# An antibody against the helices of a DUF3572 protein

How do you grip a surface that mixes opposite charges with greasy side chains? Burying a charge costs energy unless it finds a partner, while hydrocarbon needs a close fit. That is the problem on this mostly helical face of a DUF3572 domain-containing protein from Minwuia sp.

Our target: MRDERPTIMALNAVQHIAADEHLLSAFVQQAGVTPAEVRDRIMEPEFQAGVMDFIMGDEQLALDFCAAFGHPPESLKAVRRALPGAGTEYY

Our starting antibody Fv: VH: EVQLVESGGGVVQPGGSLRLSCAVSGFSVSSYGSHWVRQAPGKGLDWVSLITGKGGNTYYADSVKGRFTISRDSSKNSLYLQMNSLRTEDTALYYCAKSLSVEQLGILNYFDIWGQGTMVTVSS VL: DIQMTQSPSSLSASVGDRVTITCRASQSVSYELNWYQQKPGKAPKLLIYVARLLQSGVPSRFSGSGSGTDFTLTISSLQPEDFATYYCQQSRDLPLTFGPGTKVDIK

Co-folded model of the target and the binder:
């Protein structure tokens, strides 16, 4: 069975980001994408990694997201580890 | 416990009005997309209306535009559907349903929580 | 509006059978396709969202696949509790639209 935790968490993270107009603007600016591109690319693991990096790059944002969706904060690292580009840079 | 409970259904003549209510518990009605979906007896599912969580923007199926109004009351944690100028083809079981919809993205308009439905019968 | 069709409209099957239901959209919905199960007298229940993600509490014998316009719901080994009507629903554009349903009956 495929582990869909990273995809589910990334979808929840995009919902959290998109519910705040300022967060959405910050994310699309940082990622260099349009909102339409978020919608079309969210199922891609590399894009999911970028979403999780945005969430994890701000401690309060990460805590707020985890509280809003009932994710244990420690699960963020496990999910990021399962996504592309984690191994050599993740400590 | 997360729950949606509809009420206000009944029998009404064509041209009449009804107001459906949906009592929401276990989450805030203002935090998520709220929908009305209907099902005529022996038929499939027919989306009726949406009110978005943030912003409270409203959307309607063409068949009900101008006749139905979706609204919510955050203080009562309730969703409503005011139905005016009812027609026989509006006869259906009306469900309220929750989605995670955000207006800009649209990707999360799947219905994870449904109520039990309230029956509306429009007949002469 | 995006029109949804389903095939077959009904089927009869035995416990243990592999069941495949298809859904077709009139234009691309990317991965924004969801599946529901409805038993008589009950509200619909979400099974699969975003074409392939299994809703919590749904048995692993259910799976979804496809993208764009063509989608499939598969039940790998039909169980007695799976006799129901199945609906697909696109969430790409408003108005949200459902397929006409596929009724799965006991043979």
């Amino acid at each position: 069975m495929r582990d869909e935790r990273p995809t589910i968490m990334a979808l929840n993270a995009v919902q959290h980001i998109a519910a705040d107009e300022h967060l959405l603007s910050a994310f699309v600016q940082q990622a260099g994408v349009t909102p339409a591109e978020v919608r079309d690319r969210i199922m891609e693991p590399e894009f999911q990694a970028g979403v999780m990096d945005f969430i994890m790059g701000d401690e309060q944002l990460a805590l707020d997201f985890c509280a809003a969706f009932g994710h244990p904060p420690e699960s963020l690292k496990a999910v990021r580890r399962a996504l592309p580009g984690a191994g050599t840079e993740y400590y | 416990e997360v729950q949606l409970v509809e009420s206000g259904g009944g029998v009404v003549q064509p041209g009449g009005s009804l107001r459906l209510s949906c009592a929401v518990s276990g989450f805030s009605v203002s935090s998520y997309g709220s929908h009305w979906v209907r099902q005529a007896p022996g038929k499939g599912l027919d989306w009726v209306s949406l009110i978005t969580g943030k912003g409270g923007n409203t959307y309607y199926a063409d068949s009900v535009k101008g006749r139905f109004t979706i609204s919510r009351d955050s203080s009562k944690n309730s969703l409503y559907l005011q139905m005016n100028s009812l027609r026989t083809e509006d006869t259906a079981l009306y469900y309220c349903a929750k989605s995670l919809s955000v207006e800009q993205l649209g990707i999360l308009n799947y219905f994870d929580i449904w109520g039990q439905g309230t029956m509306v019968t429009v007949s002469s | 509006d995006i029109q949804m069709t389903q095939s077959p409209s009904s089927l009869s099957a035995s416990v243990g059978d592999r069941v495949t239901i298809t859904c077709r959209a009139s234009q691309s919905v990317s991965y924004e396709l969801n599946w529901y199960q409805q038993k008589p007298g009950k509200a619909p229940k979400l099974l699969i969202y975003v074409a392939r993600l299994l809703q919590s509490g749904v048995p692993s014998r259910f799976s979804g696949s496809g993208s764009g316009t063509d989608f499939t719901l598969t039940i790998s080994s039909l169980q007695p509790e799976d006799f129901a009507t199945y609906y697909c629903q696109q969430s790409r554009d408003l108005p949200l639209t459902f397929g006409p349903g596929t009724k799965v009956d006991i043979k």

HC and LC mark the antibody's heavy and light chains, each numbered sequentially; residues without either label belong to the target. All structures and outcomes here come from computational prediction, and real binding may differ.

## The light chain's first two loops

Carrying LC p.Leu53Lys, the binder is predicted to bind far worse than the running best, our starting design. In CDR-L2, LC Leu53 rests against Glu4, Thr7 and Ile8. With lysine, no reliable pose emerges. Despite the nearby glutamate, this spot probably suits compact hydrocarbon better than a charge.

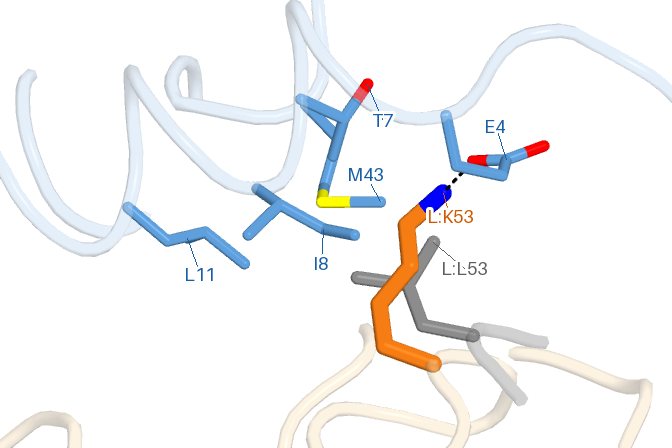
LC p.Leu53Lys near Glu4, Thr7 and Ile8, with the old side chain gray, the new one orange and target residues blue. These views use one predicted model apiece and draw its polar contacts as dashes; the description keeps to bonds found in a majority of the models.

For the LC p.Ser30Leu variant, the modelled interface binds better. The CDR-L1 serine has no lasting contact, whereas leucine reaches Asp40. Next door, LC Tyr31 gains contact with Ile42 and a hydrogen bond to the Arg39 backbone, so leucine may help settle the loop. We keep it.

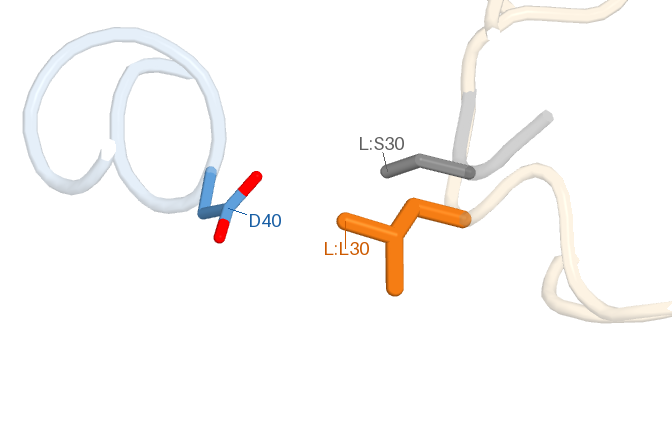
LC p.Ser30Leu beside Asp40.

There is reason to expect that LC p.Arg52Tyr weakens binding. This CDR-L2 arginine forms a salt bridge with Glu4, though it lies near the positive Arg2. Tyrosine hydrogen-bonds to Arg2 and touches Glu4 and Met43, but the bridge goes, as does HC Val102's contact with Gln15. The charge pair apparently outweighs the repulsion.

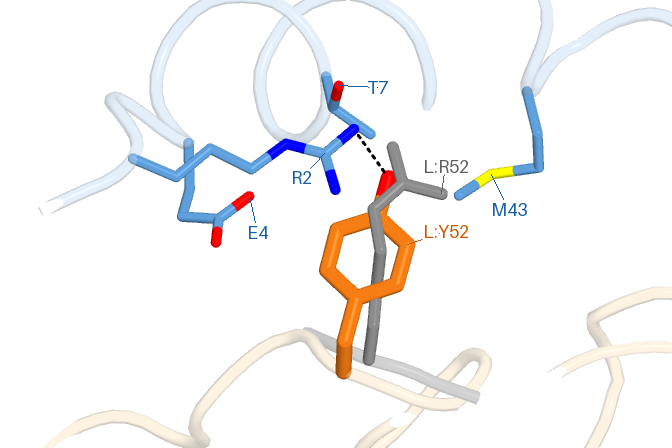
LC p.Arg52Tyr with Arg2, Glu4, Thr7 and Met43.

## The heavy chain loops

Carrying HC p.Ser28Pro + p.Leu100Ile + p.Leu108Gly, the binder is expected to outperform the running best. In CDR-H3, isoleucine leans on Gln15, which HC Leu100 only grazes, while glycine gives up HC Leu108's contact with Leu11. Position 28, in CDR-H1, has no steady contact either way. LC Tyr31 also settles against Arg39. We cannot credit any single mutation, and all three go forward.

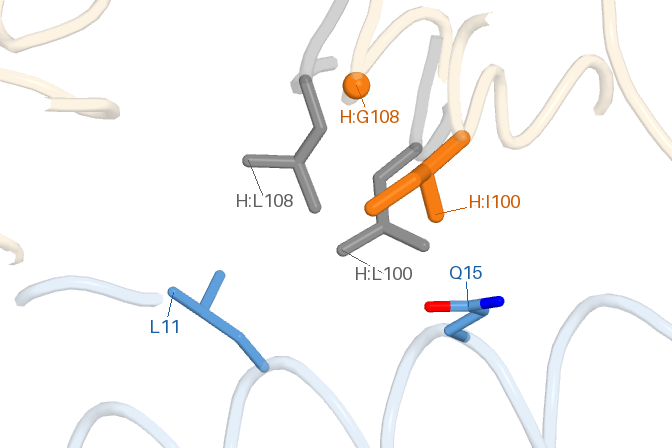
HC p.Leu100Ile + p.Leu108Gly with Leu11 and Gln15.

For the HC p.Ile107Ala variant, predicted binding is worse. The CDR-H3 isoleucine lies against Arg39, and alanine seems too short to replace it. HC Gln104 also loses Leu24, and LC Tyr31 loses its packing against Arg39.

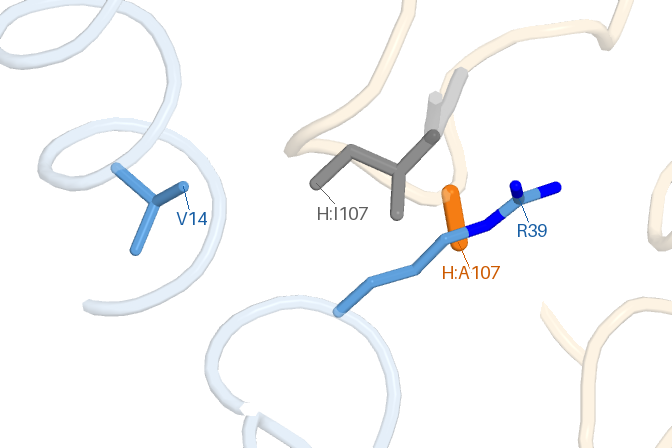
HC p.Ile107Ala near Val14 and Arg39.

## CDR-L3 and the neighbouring loops

We can expect LC p.Arg92Leu to make binding much weaker. In CDR-L3, LC Arg92 bridges to Asp40 and hydrogen-bonds through its backbone to Arg39, despite their like charges. Leucine keeps that bond and touches Arg39, but cannot pair with Asp40. HC Gly106 and LC Tyr31 lose hydrogen bonds to Arg39, and a new salt bridge from LC Asp93 to Arg39 evidently cannot compensate.

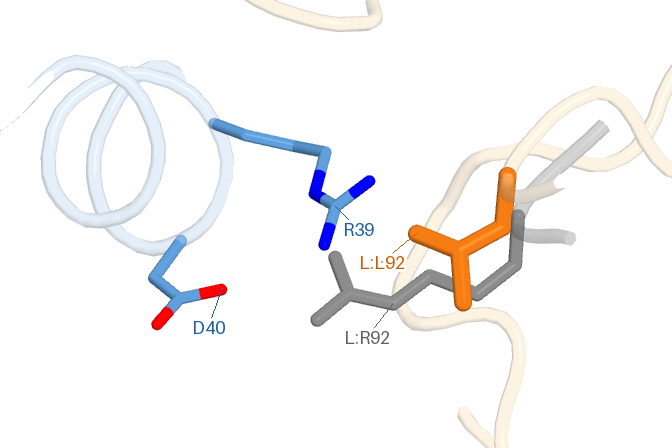
LC p.Arg92Leu with Arg39 and Asp40.

Carrying HC p.Ile100Val + LC p.Leu53Thr + LC p.Arg92Ile, the binder is predicted to fall far below the running best. These mutations alter the partners of Gln15, the Ile8 patch and Asp40 together. With no trustworthy pose, we cannot apportion blame, though the previous step makes the lost arginine a suspect.

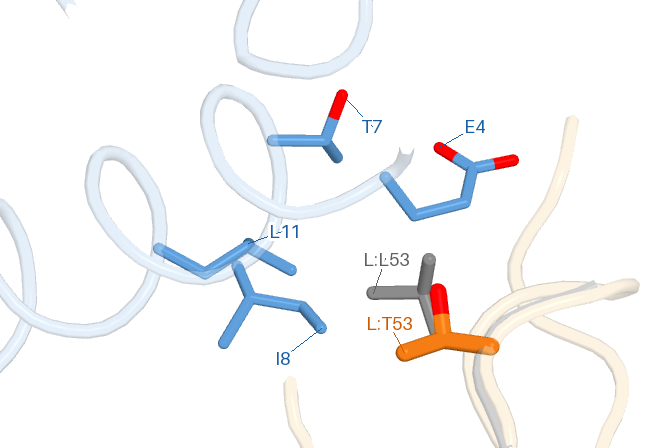
LC p.Leu53Thr, laid onto the earlier design's pose, with Glu4, Thr7, Ile8 and Leu11.

For the LC p.Arg92Phe variant, the computed interface binds far worse. Like leucine, phenylalanine keeps the backbone bond and lies against Arg39, but forfeits the Asp40 bridge. LC Tyr31's packing and LC Ser91's backbone bond to Arg39 also disappear. A ring seems no substitute for the charge pair.

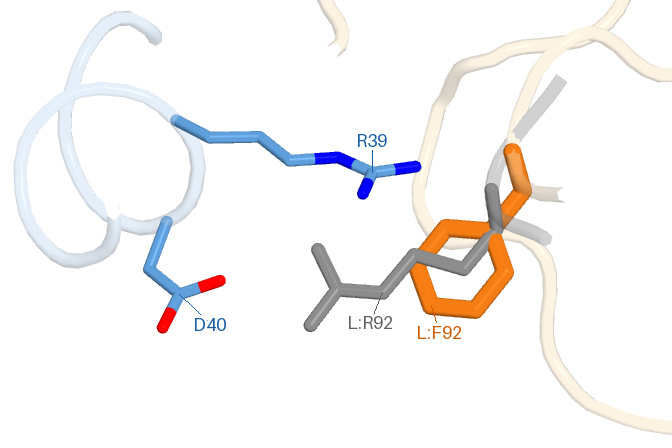
LC p.Arg92Phe with Arg39 and Asp40.

There is reason to expect that HC p.Gly106Asn leaves binding about the same. This CDR-H3 position holds Arg39 through its backbone, which asparagine can do too. Its added side-chain contact with Arg39 brings no evident benefit, so glycine stays.

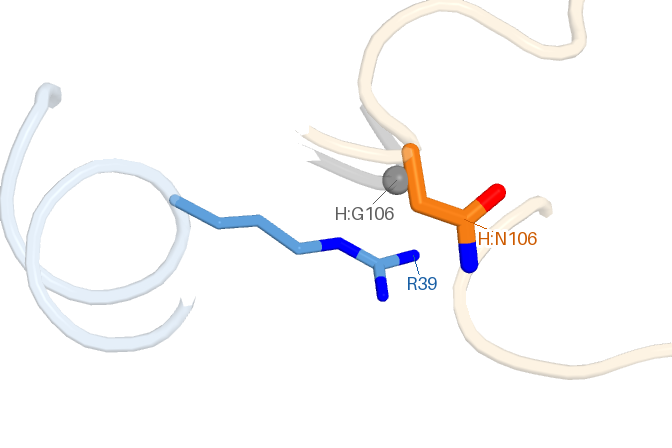
HC p.Gly106Asn beside Arg39.

Carrying LC p.Leu53Tyr, the binder is modelled as far weaker than the running best. Leucine's fit against Glu4, Thr7 and Ile8 gives way to no dependable pose. Tyrosine, like lysine, is longer and more polar, so size or polarity could be responsible.

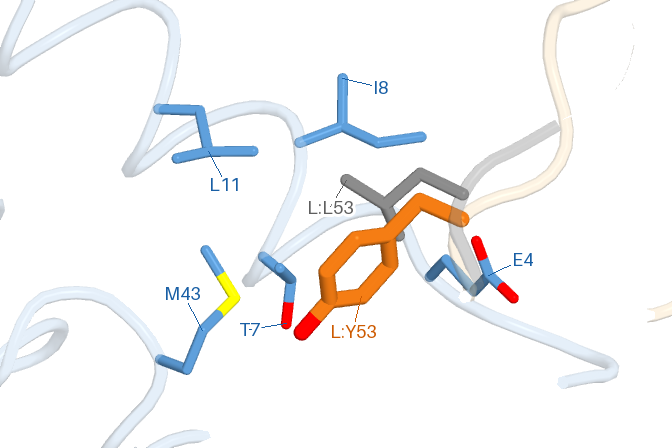
LC p.Leu53Tyr near Glu4, Thr7, Ile8 and Leu11.

## Around Arg39 and across to Glu4

For the HC p.Ile107Met variant, predicted binding is better. Both side chains lie against Arg39, so the contacts do not explain the gain. Flexible methionine may fit the arginine more closely, where alanine falls short. This becomes the running best.

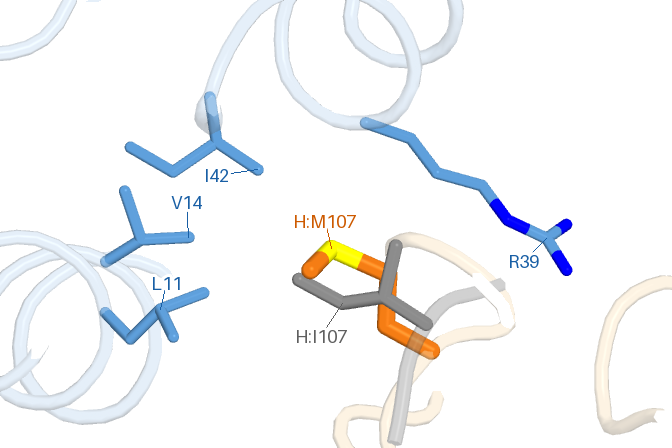
HC p.Ile107Met among Leu11, Val14, Arg39 and Ile42.

We can expect LC p.Arg92Lys to weaken binding. Lysine keeps the positive charge and the backbone bond to Arg39, yet makes no bridge to Asp40. LC Leu30 loses Asp40 too, and LC Ser91 loses its bond to Arg39. Arginine's reach and broad guanidinium group probably matter beyond charge alone.

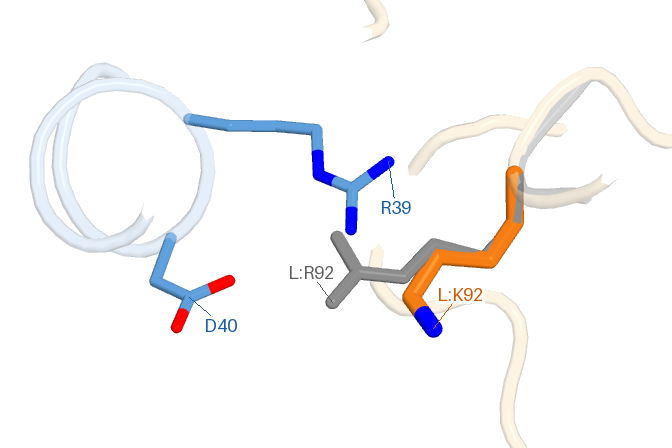
LC p.Arg92Lys with Arg39 and Asp40.

Carrying HC p.Val102Phe + HC p.Gly106Asp + LC p.Tyr31Asn, the binder is predicted to bind worse than the running best. In CDR-H3, phenylalanine adds Val14 to the Gln15 contact, aspartate keeps the backbone bond to Arg39, and HC Gln104 gains a bond to the Ala18 backbone. But asparagine retains only Met43, losing tyrosine's hold on Arg39 and Ile42, and LC Glu32 nears the like-charged Asp40. This step cannot separate the three effects.

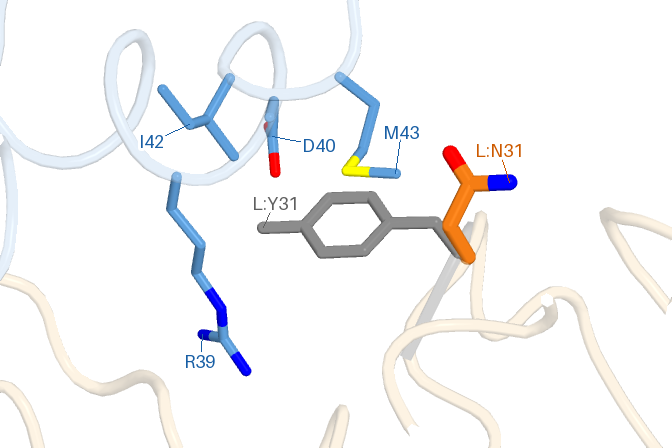
LC p.Tyr31Asn with Arg39, Asp40, Ile42 and Met43.

For the HC p.Gly106Phe variant, the modelled interface binds much as before. The backbone bond to Arg39 survives, although HC Ile100 loses Gln15 and LC Glu32 approaches Asp40. Again the backbone seems to do the work, and we keep glycine.

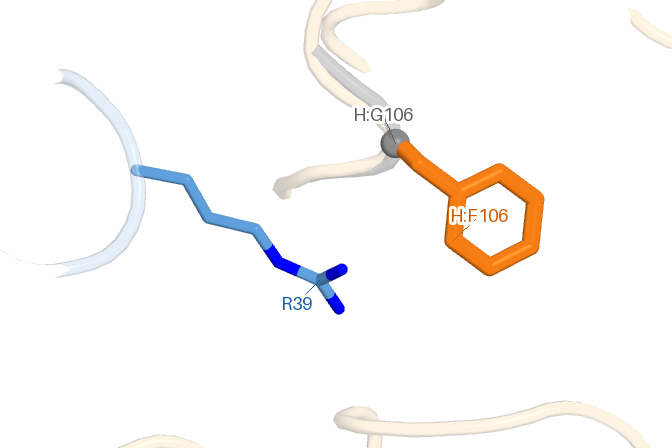
HC p.Gly106Phe beside Arg39.

There is reason to expect that LC p.Tyr31Leu makes binding weaker. Like asparagine, leucine holds only Met43, and LC Glu32 again sits near Asp40. Tyrosine's ring spans Arg39, Ile42 and Met43, and it hydrogen-bonds to the Arg39 backbone. Neither smaller residue appears able to do both jobs.

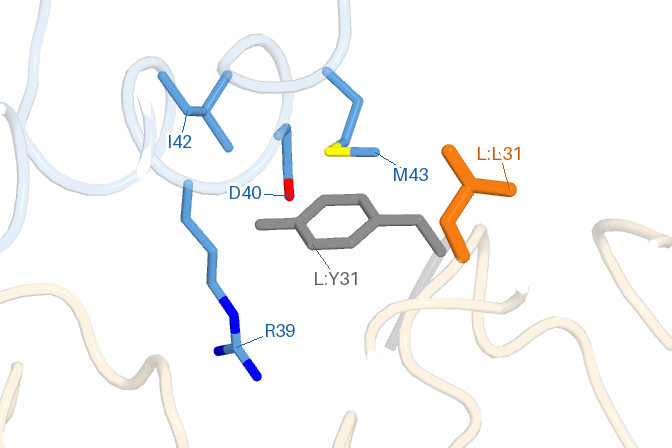
LC p.Tyr31Leu with Arg39, Asp40, Ile42 and Met43.

Carrying LC p.Arg52Tyr, now on the updated background, the binder is predicted to bind far worse than the running best. The Glu4 bridge goes again, but this time tyrosine touches only Met43. Having no hold on Arg2 or Glu4 may explain the larger drop.

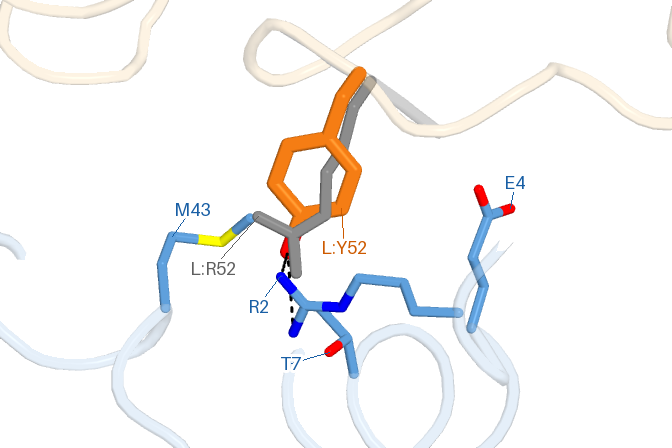
LC p.Arg52Tyr on the updated background, with Arg2, Glu4, Thr7 and Met43.

## The whole interface

The best design combines HC p.Ser28Pro + p.Leu100Ile + p.Ile107Met + p.Leu108Gly with LC p.Ser30Leu. It has a confidently modelled interface and is predicted to bind far better than the start.

Its sequence: VH: EVQLVESGGGVVQPGGSLRLSCAVSGFPVSSYGSHWVRQAPGKGLDWVSLITGKGGNTYYADSVKGRFTISRDSSKNSLYLQMNSLRTEDTALYYCAKSISVEQLGMGNYFDIWGQGTMVTVSS VL: DIQMTQSPSSLSASVGDRVTITCRASQSVLYELNWYQQKPGKAPKLLIYVARLLQSGVPSRFSGSGSGTDFTLTISSLQPEDFATYYCQQSRDLPLTFGPGTKVDIK

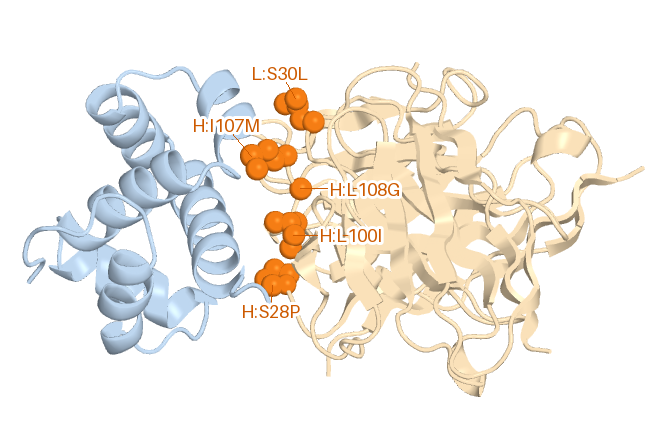
The final complex, with the target pale blue, the binder pale orange and side chains that differ from the start as orange spheres.

So what does this target want? The predictions favor surrounding Arg39, with backbone hydrogen bonds from HC Gly106, LC Ser91 and LC Arg92, a salt bridge from LC Glu32, methionine at HC 107 and tyrosine at LC 31. They favor arginines at LC 52 and LC 92 to pair with Glu4 and Asp40, and leucines at LC 53 by Ile8 and LC 30 by Asp40. HC Ile100 and HC Val102 cover Gln15, while HC Leu105, never varied, spans Ala18, Leu24, Pro35 and Val38. HC 106 tolerates asparagine or phenylalanine without gain.

The predictions argue against long or polar replacements at LC 53, smaller side chains at LC 31 or HC 107, and trading either arginine's salt bridge away, even to relieve a nearby like charge.